# Mutating a nanobody against an Uhrbacteria carrier domain

The target is a carrier domain-containing protein from Candidatus Uhrbacteria. The site spans loops and neighbouring helices, where hydrophobic side chains lie among acidic ones.

Target sequence: MVTRQKLVVELIELICTTLHLEDDKDFKIIETTGLFTDIGIDSLDEADLAMAIEERFGISVRTDEIPKASETTVSNLVDLVMAKLATKTS

Starting nanobody (VHH): QVQLVESGGGLVQAGGSLRLSCVVSGSVKNVGYMGWYRQAPGKQRELVAAIRSTGTTYYVDSVKGRFTISKDNAKKTVYLQMNSLKPEDTADYFCNLKIYGYGQQHVWGQGTQVTVSS

In silico complex, binder last:
Amino acid sequence: MVTRQKLVVELIELICTTLHLEDDKDFKIIETTGLFTDIGIDSLDEADLAMAIEERFGISVRTDEIPKASETTVSNLVDLVMAKLATKTS
Amino acid sequence: QVQLVESGGGLVQAGGSLRLSCVVSGSVKNVGYMGWYRQAPGKQRELVAAIRSTGTTYYVDSVKGRFTISKDNAKKTVYLQMNSLKPEDTADYFCNLKIYGYGQQHVWGQGTQVTVSS
Repeated sequence: MVTRQKLVVELIELICTTLHLEDDKDFKIIETTGLFTDIGIDSLDEADLAMAIEERFGISVRTDEIPKASETTVSNLVDLVMAKLATKTS
Repeated sequence: QVQLVESGGGLVQAGGSLRLSCVVSGSVKNVGYMGWYRQAPGKQRELVAAIRSTGTTYYVDSVKGRFTISKDNAKKTVYLQMNSLKPEDTADYFCNLKIYGYGQQHVWGQGTQVTVSS
């Protein structure tokens, strides 16, 4: 059973490794970090993140399922993955 | 501060080849990918090819099998080998860095013109 708190940690790590983000004291990713407005991900990044999430968690994520609203945060992505994991474990 | 300087454009007959180069000077953190965009007259700038630090490459469908993106980390240079050129490849080609941490941010070169005559 994965807790939301543990998934937040795992997803932040996955984002950093997938996008090859450097250790940067001036830029830290937290749950409220904007995917588009702060990190600045694009459609290539969405595809890579979707594939990484599928590989890491064994779930199916299409790029059109990733929330696209400009205010979308890491928290919104965590919620998507939590929902997918819940339907997987029936 | 980072600057991108493209070279290698020119006039070429259809079926010919060109190799574009982009030299990166300066430094920037959190580069997501390096790539090439192009813009034909009256059209929007479109992604042509991109390469991540891992070597993973991406291509727009219209150039797959004809264009190859590569990089030389020692020279801080990204290349676009363009083979089997077609008149529809005529455009200004722009080198690009995608960076993270400041919203939607790219660093652009000034561009190099490629003209493919029939």

Every structure and outcome here comes from computation, not measurement. Numbering is sequential along each chain, with no antibody scheme. Target residues are always labelled as such; all others are the binder's. Each trial mutates the parent sequence, meaning the best design so far.

## Trial 1: p.Tyr100Leu and p.Tyr102Ser

The model suggests that p.Tyr100Leu with p.Tyr102Ser leaves affinity lower than before. In CDR3, Tyr100 lies against target Leu19, Leu21, Ile39 and Asp45, hydrogen-bonding to that aspartate. Leucine reaches only target Leu19. Ser102 keeps the backbone bond to target Asp38, so the missing ring and hydroxyl at 100 are the likelier cause.

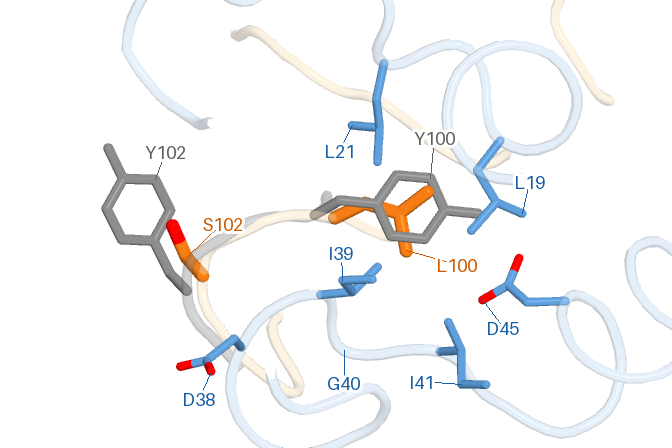
p.Tyr100Leu and p.Tyr102Ser, with old side chains gray, new ones orange, and target residues including Leu19, Asp38 and Asp45 blue. The close-ups each come from a single predicted structure, whose polar contacts are dashed; the text follows the consensus of the predictions, so the two can differ.

## Trial 2: p.Lys98Leu and p.Gly103Ser

With p.Lys98Leu and p.Gly103Ser, the predicted interaction loses much of its strength. In the parent's CDR3, Lys98 hydrogen-bonds to the backbone of target Gly40, and Gly103 pairs backbones with target Asp38. The variant cannot be placed reliably. Leucine lacks lysine's donor and positive charge, which plausibly matters on an acidic surface.

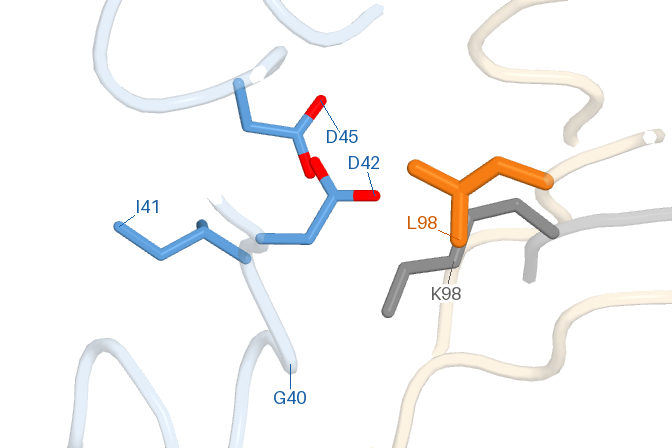
p.Lys98Leu beside target Gly40, Asp42 and Asp45.

## Trial 3: p.Lys98Phe and p.Gly103His

What p.Lys98Phe with p.Gly103His does to predicted binding is reduce it sharply. No dependable pose emerges. Phenylalanine cannot supply lysine's bond to target Gly40 either, and histidine adds bulk where glycine meets target Asp38, so either mutation could be responsible.

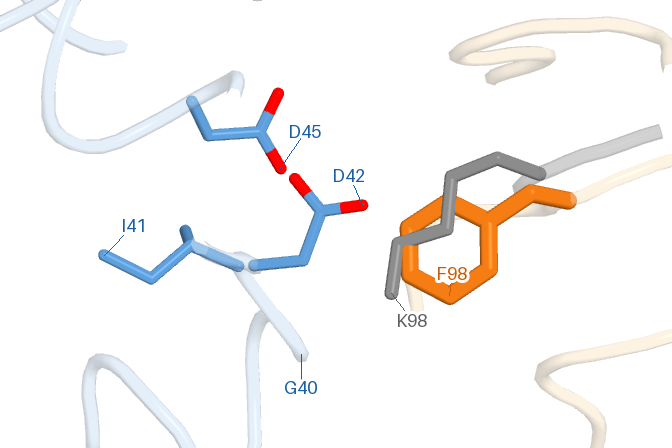
p.Lys98Phe beside target Gly40, Asp42 and Asp45.

## Trial 4: p.Tyr100Pro and p.Gly103Ser

The model suggests that p.Tyr100Pro with p.Gly103Ser leaves affinity far lower. The new contacts are uncertain. Proline removes the ring that covers target Leu19, Leu21 and Ile39, and both mutations restrict a loop whose backbone bonds to the target.

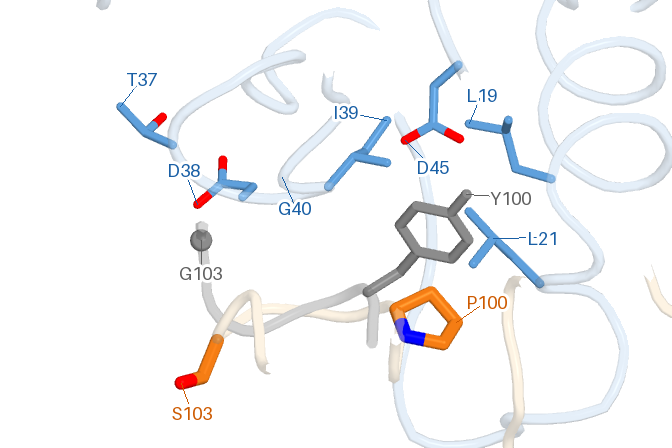
p.Tyr100Pro and p.Gly103Ser with target Leu19, Leu21, Asp38 and Ile39.

## Trial 5: p.Lys29Asn and p.Tyr100Ile

The modelled interaction of the p.Lys29Asn, p.Tyr100Ile variant loses strength against the parent sequence. In CDR1, Asn29 gives up lysine's salt bridge to target Asp24. Ile100 retains tyrosine's hydrophobic partners but loses target Asp45. New hydrogen bonds from Tyr102 to target Asp24 and from Gln104 to target Phe36 apparently do not compensate.

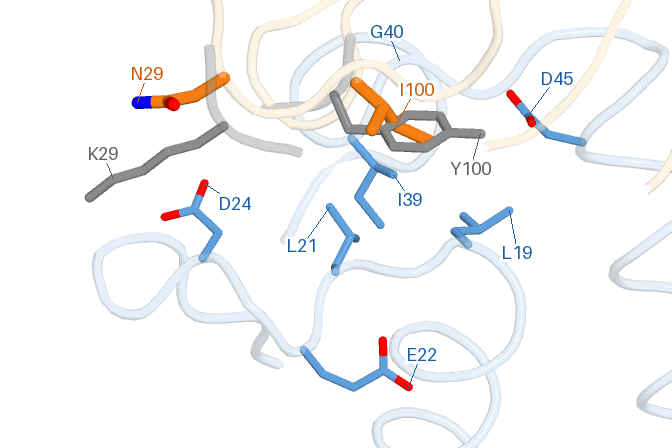
p.Lys29Asn and p.Tyr100Ile with target Leu21, Asp24, Ile39 and Asp45.

## Trial 6: p.Asn30Asp and p.Tyr100Leu

The effect of p.Asn30Asp with p.Tyr100Leu on computed binding is a large reduction. The parent's Asn30, in CDR1, touches target Leu21 and hydrogen-bonds to target Asp24 and the backbone of target Glu22. The variant has no trustworthy pose, but repulsion between acids could compound the loss of tyrosine.

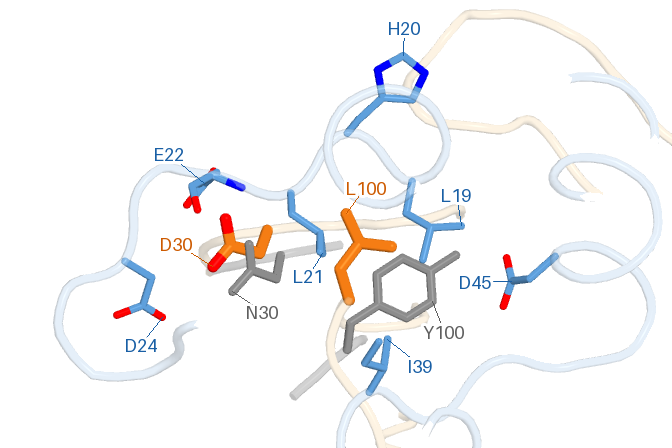
p.Asn30Asp and p.Tyr100Leu laid onto the parent's pose, with target Leu21, Glu22, Asp24 and Asp45.

## Trial 7: p.Thr54Lys and p.Gly103Ser

The model suggests that p.Thr54Lys with p.Gly103Ser leaves affinity higher than before. In CDR2, Lys54 rests against target His20, as threonine does. CDR3 trades contacts: positions 102 and 103 lose their backbone bonds to target Asp38 and Gln104 disengages, while Lys98 meets target Asp42 and Gln105 meets target Gly40. This rearrangement or the added positive charge may explain the gain. Both mutations are carried forward.

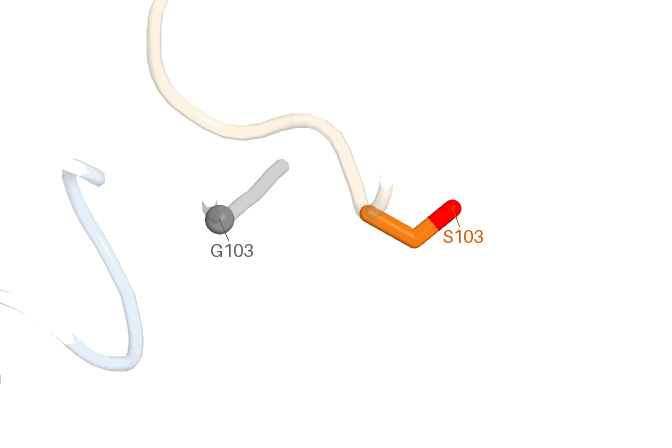
p.Gly103Ser with the old binder laid onto the new pose and no target residue close enough to draw.

## Trial 8: p.Ser53Arg and p.Lys54Ser

With p.Ser53Arg and p.Lys54Ser, the predicted interaction keeps about the strength of the parent sequence. Arg53 retains serine's contact with target His20, bonds to its backbone and forms a salt bridge with target Asp23. Ser54 only grazes that histidine, so gain and loss may cancel. Neither mutation is kept.

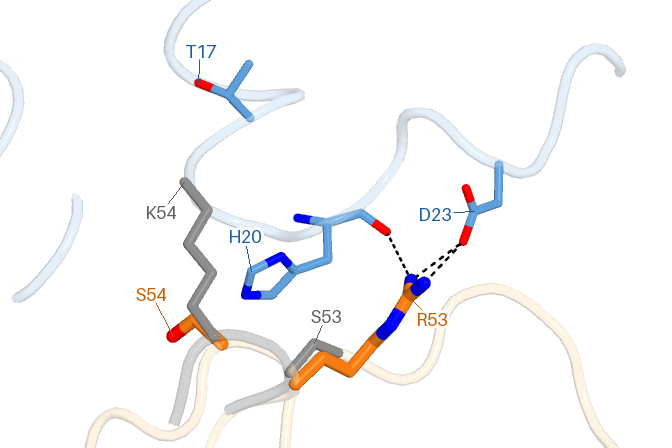
p.Ser53Arg and p.Lys54Ser with target Thr17, His20 and Asp23.

## Trial 9: p.Ser103Gly and p.Gln104Asn

What p.Ser103Gly with p.Gln104Asn does to predicted binding is reduce it. Neither parent residue holds a steady contact. In the variant, the backbone bonds to target Asp38 return and Asn104 brushes target Phe36 and Gly40, but Lys98 leaves target Asp42 and Gln105 leaves target Gly40. Restoring hydrogen bonds need not improve an interface.

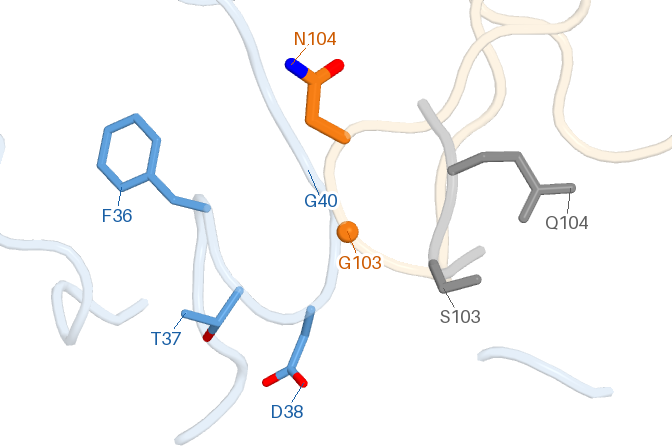
p.Ser103Gly and p.Gln104Asn near target Phe36, Asp38 and Gly40, with the old binder laid onto the new pose.

## Trial 10: p.Ser53His and p.Tyr58Ile

The model suggests that p.Ser53His with p.Tyr58Ile lowers affinity. Both CDR2 positions keep their partners, target His20 and Leu44 respectively, so the contacts do not explain the drop. Branched isoleucine may cover the leucine less well than a flat ring.

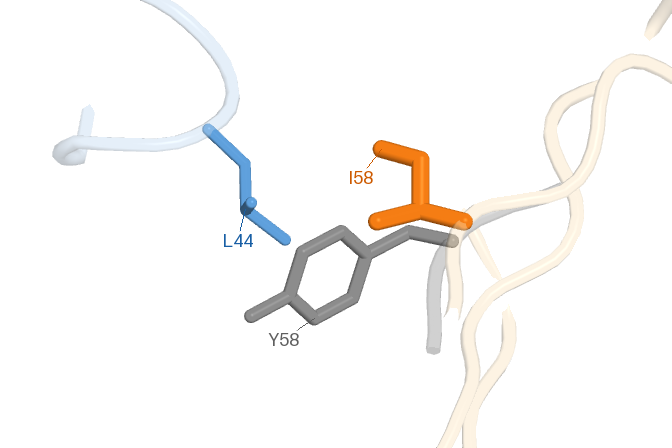
p.Tyr58Ile beside target Leu44.

## Trial 11: p.Tyr58Pro and p.Tyr100Met

The computed interaction of the p.Tyr58Pro, p.Tyr100Met variant is far weaker than the parent's. Pro58 still touches target Leu44, though it may distort its strand. Met100 contacts target Leu19, Leu21, Ile41 and Asp45, but misses target Ile39 and loses the hydrogen bond to the aspartate.

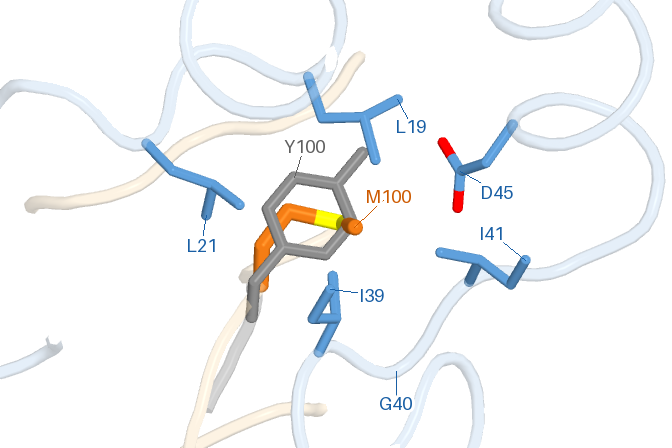
p.Tyr100Met among target Leu19, Leu21, Ile39, Ile41 and Asp45.

## Trial 12: p.Val28Leu and p.Ser53Asn

The effect of p.Val28Leu with p.Ser53Asn on modelled binding is a steep decline. Position 28 in CDR1 has no lasting target contact before or after, so any effect there is probably through loop shape. Asn53 loses serine's hold on target His20, and the contacts of Lys98 with target Asp42 and Gln105 with target Gly40 also go.

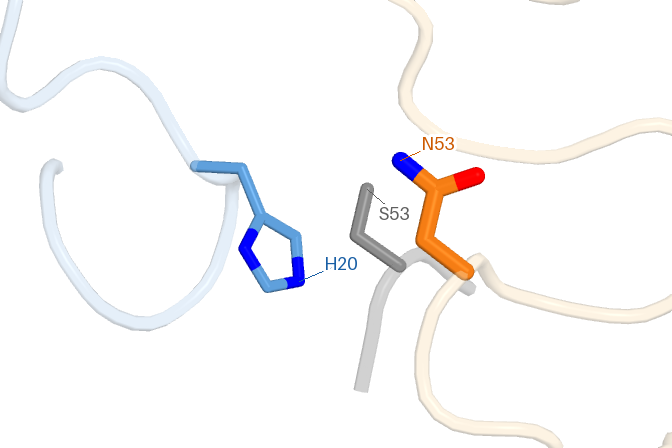
p.Ser53Asn beside target His20.

## Trial 13: p.Ser53His and p.Lys54Asn

The model suggests that p.Ser53His with p.Lys54Asn raises affinity. His53 stays against target His20, while Asn54 gives up lysine's contact with it. A ring may fit that histidine better than serine does, which would implicate Ile58 in trial 10, but no variant isolates His53. Both mutations join the parent sequence.

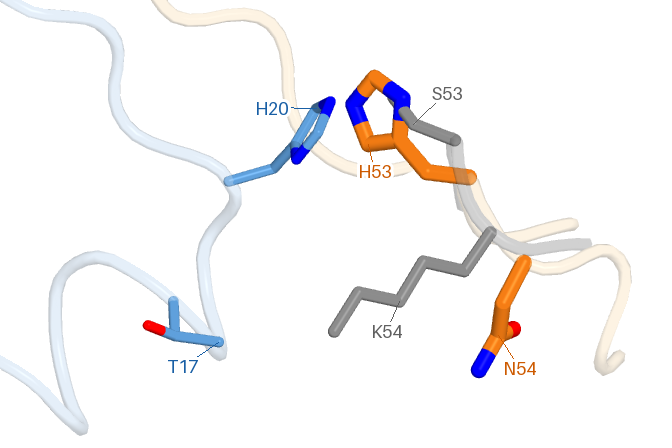
p.Ser53His and p.Lys54Asn with target Thr17 and His20.

## Trial 14: p.His53Ser and p.Gln104Asn

With p.His53Ser and p.Gln104Asn, the predicted interaction loses a great deal of strength. Ser53 still touches target His20, and Asn104 gains target Ile39 and Gly40. However, Asn30 loses a bond to target Glu22, Lys98 leaves target Asp42 and Gln105 leaves target Gly40. The last two losses also accompany Asn104 in trial 9, so the missing histidine may not be the only cause.

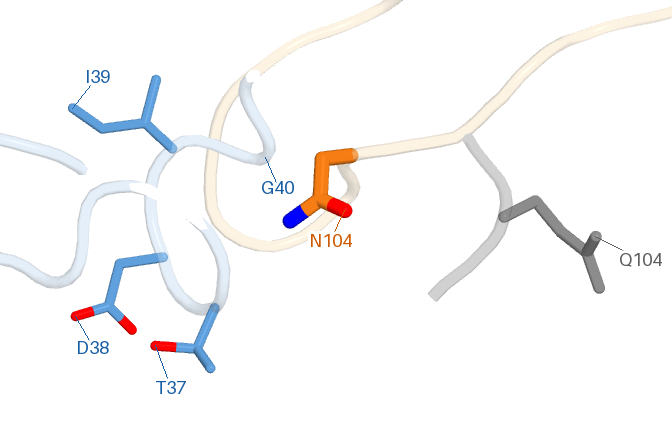
p.Gln104Asn near target Ile39 and Gly40, with the old binder laid onto the new pose.

## Trial 15: p.Lys29His and p.Tyr58Met

What p.Lys29His with p.Tyr58Met does to expected binding is reduce it greatly. Lys29 now lies against target Glu22; His29 hydrogen-bonds to that residue, while the Asn30 backbone stops doing so. Met58 keeps tyrosine's contact with target Leu44. These modest shifts hardly explain the drop, though the lost charge or aromatic surface might.

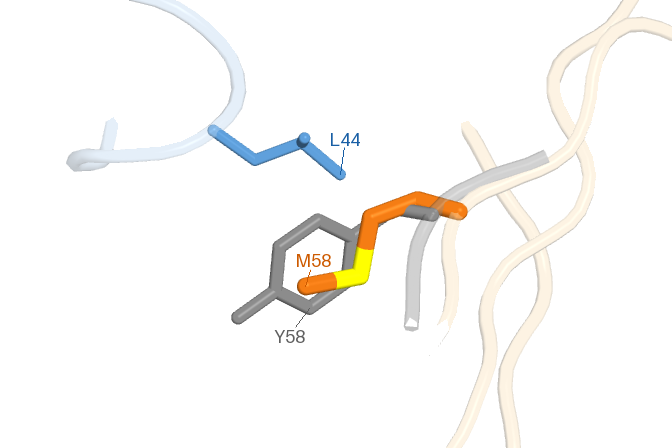
p.Tyr58Met beside target Leu44.

## Trial 16: p.Asn30His and p.Lys98Leu

The model suggests that p.Asn30His with p.Lys98Leu leaves affinity much lower, and it finds no convincing pose. In the parent, Asn30 hydrogen-bonds with target Glu22 and Lys98 with target Gly40. A bulkier ring and a nonpolar side chain could disturb both anchors at once.

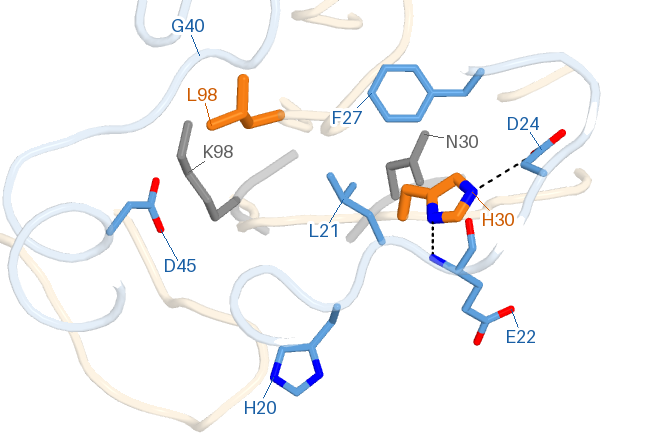
p.Asn30His and p.Lys98Leu with target Leu21, Glu22, Gly40 and Asp45.

## Trial 17: p.His53Asn and p.Gly101Arg

The modelled interaction of the p.His53Asn, p.Gly101Arg variant falls far below the parent's in strength. Asn53 keeps contact with target His20. In CDR3, Arg101 gains a salt bridge to target Asp24 and touches target Phe27, but glycine's backbone bond to target Ile39 disappears, as do the Asn30 bonds to target Glu22. Making room for arginine may displace both loops.

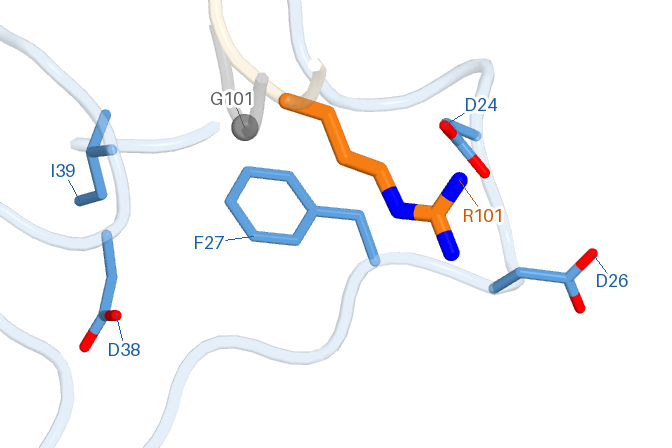
p.Gly101Arg with target Asp24, Phe27 and Ile39.

## Trial 18: p.Asn30Asp and p.Tyr100Phe

The effect of p.Asn30Asp with p.Tyr100Phe on predicted binding is a severe loss. The variant's placement is uncertain. Phenylalanine keeps the ring but lacks a hydroxyl for target Asp45, and Asp30 again puts an acid where asparagine bonds to target Glu22. Either could contribute.

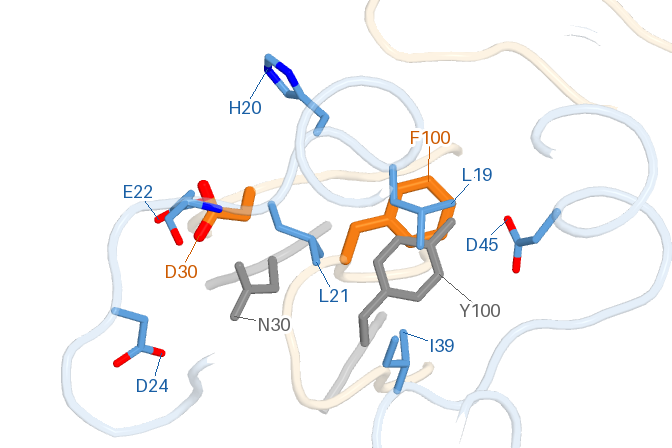
p.Asn30Asp and p.Tyr100Phe laid onto the parent's pose, with target Leu21, Glu22, Asp24 and Asp45.

## The resulting design

The overall best comes from trial 13. It carries p.Ser53His, p.Thr54Asn and p.Gly103Ser relative to the start, and is predicted to bind far better, with a confidently modelled interface.

Final sequence: QVQLVESGGGLVQAGGSLRLSCVVSGSVKNVGYMGWYRQAPGKQRELVAAIRHNGTTYYVDSVKGRFTISKDNAKKTVYLQMNSLKPEDTADYFCNLKIYGYSQQHVWGQGTQVTVSS

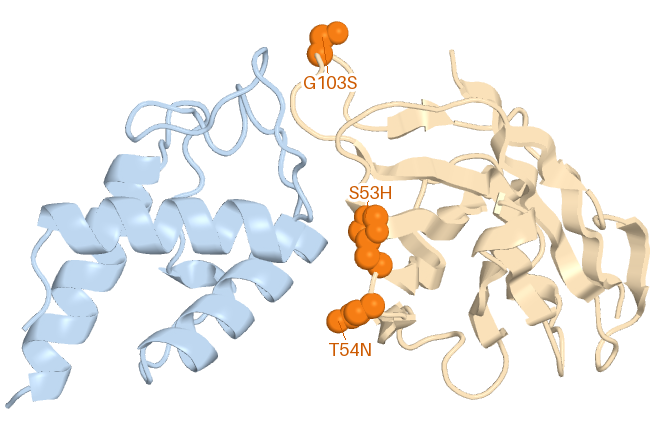
The whole complex, with the target pale blue, the binder pale orange and side chains that differ from the start as orange spheres.

## What this target wants from a binder

Because mutations come in pairs, preferences at single positions are inferences. The predictions favor tyrosine at 100, with a ring for target Leu19, Leu21 and Ile39 and a hydroxyl for target Asp45. Around it, they favor a neutral amide at 30 for target Glu22, a positive donor at 98 for target Gly40 and Asp42, and glycine at 101 for backbone pairing with target Ile39.

They also favor lysine at 29, tyrosine at 58 against target Leu44, and histidine at 53 against target His20, accompanied by Asn54. Ser103 with Gln104 appears to suit the loop without steadily touching the target. Tyr33, bonded to target Asp42, and Arg52, salt-bridged to target Asp48, contribute contacts but remain untested.

The predictions argue against an acid at 30, hydrophobic replacements at 98, proline at 58 or 100, and bulk at 101. On this surface, a new salt bridge or hydrogen bond is not expected to pay for disturbing the central anchors.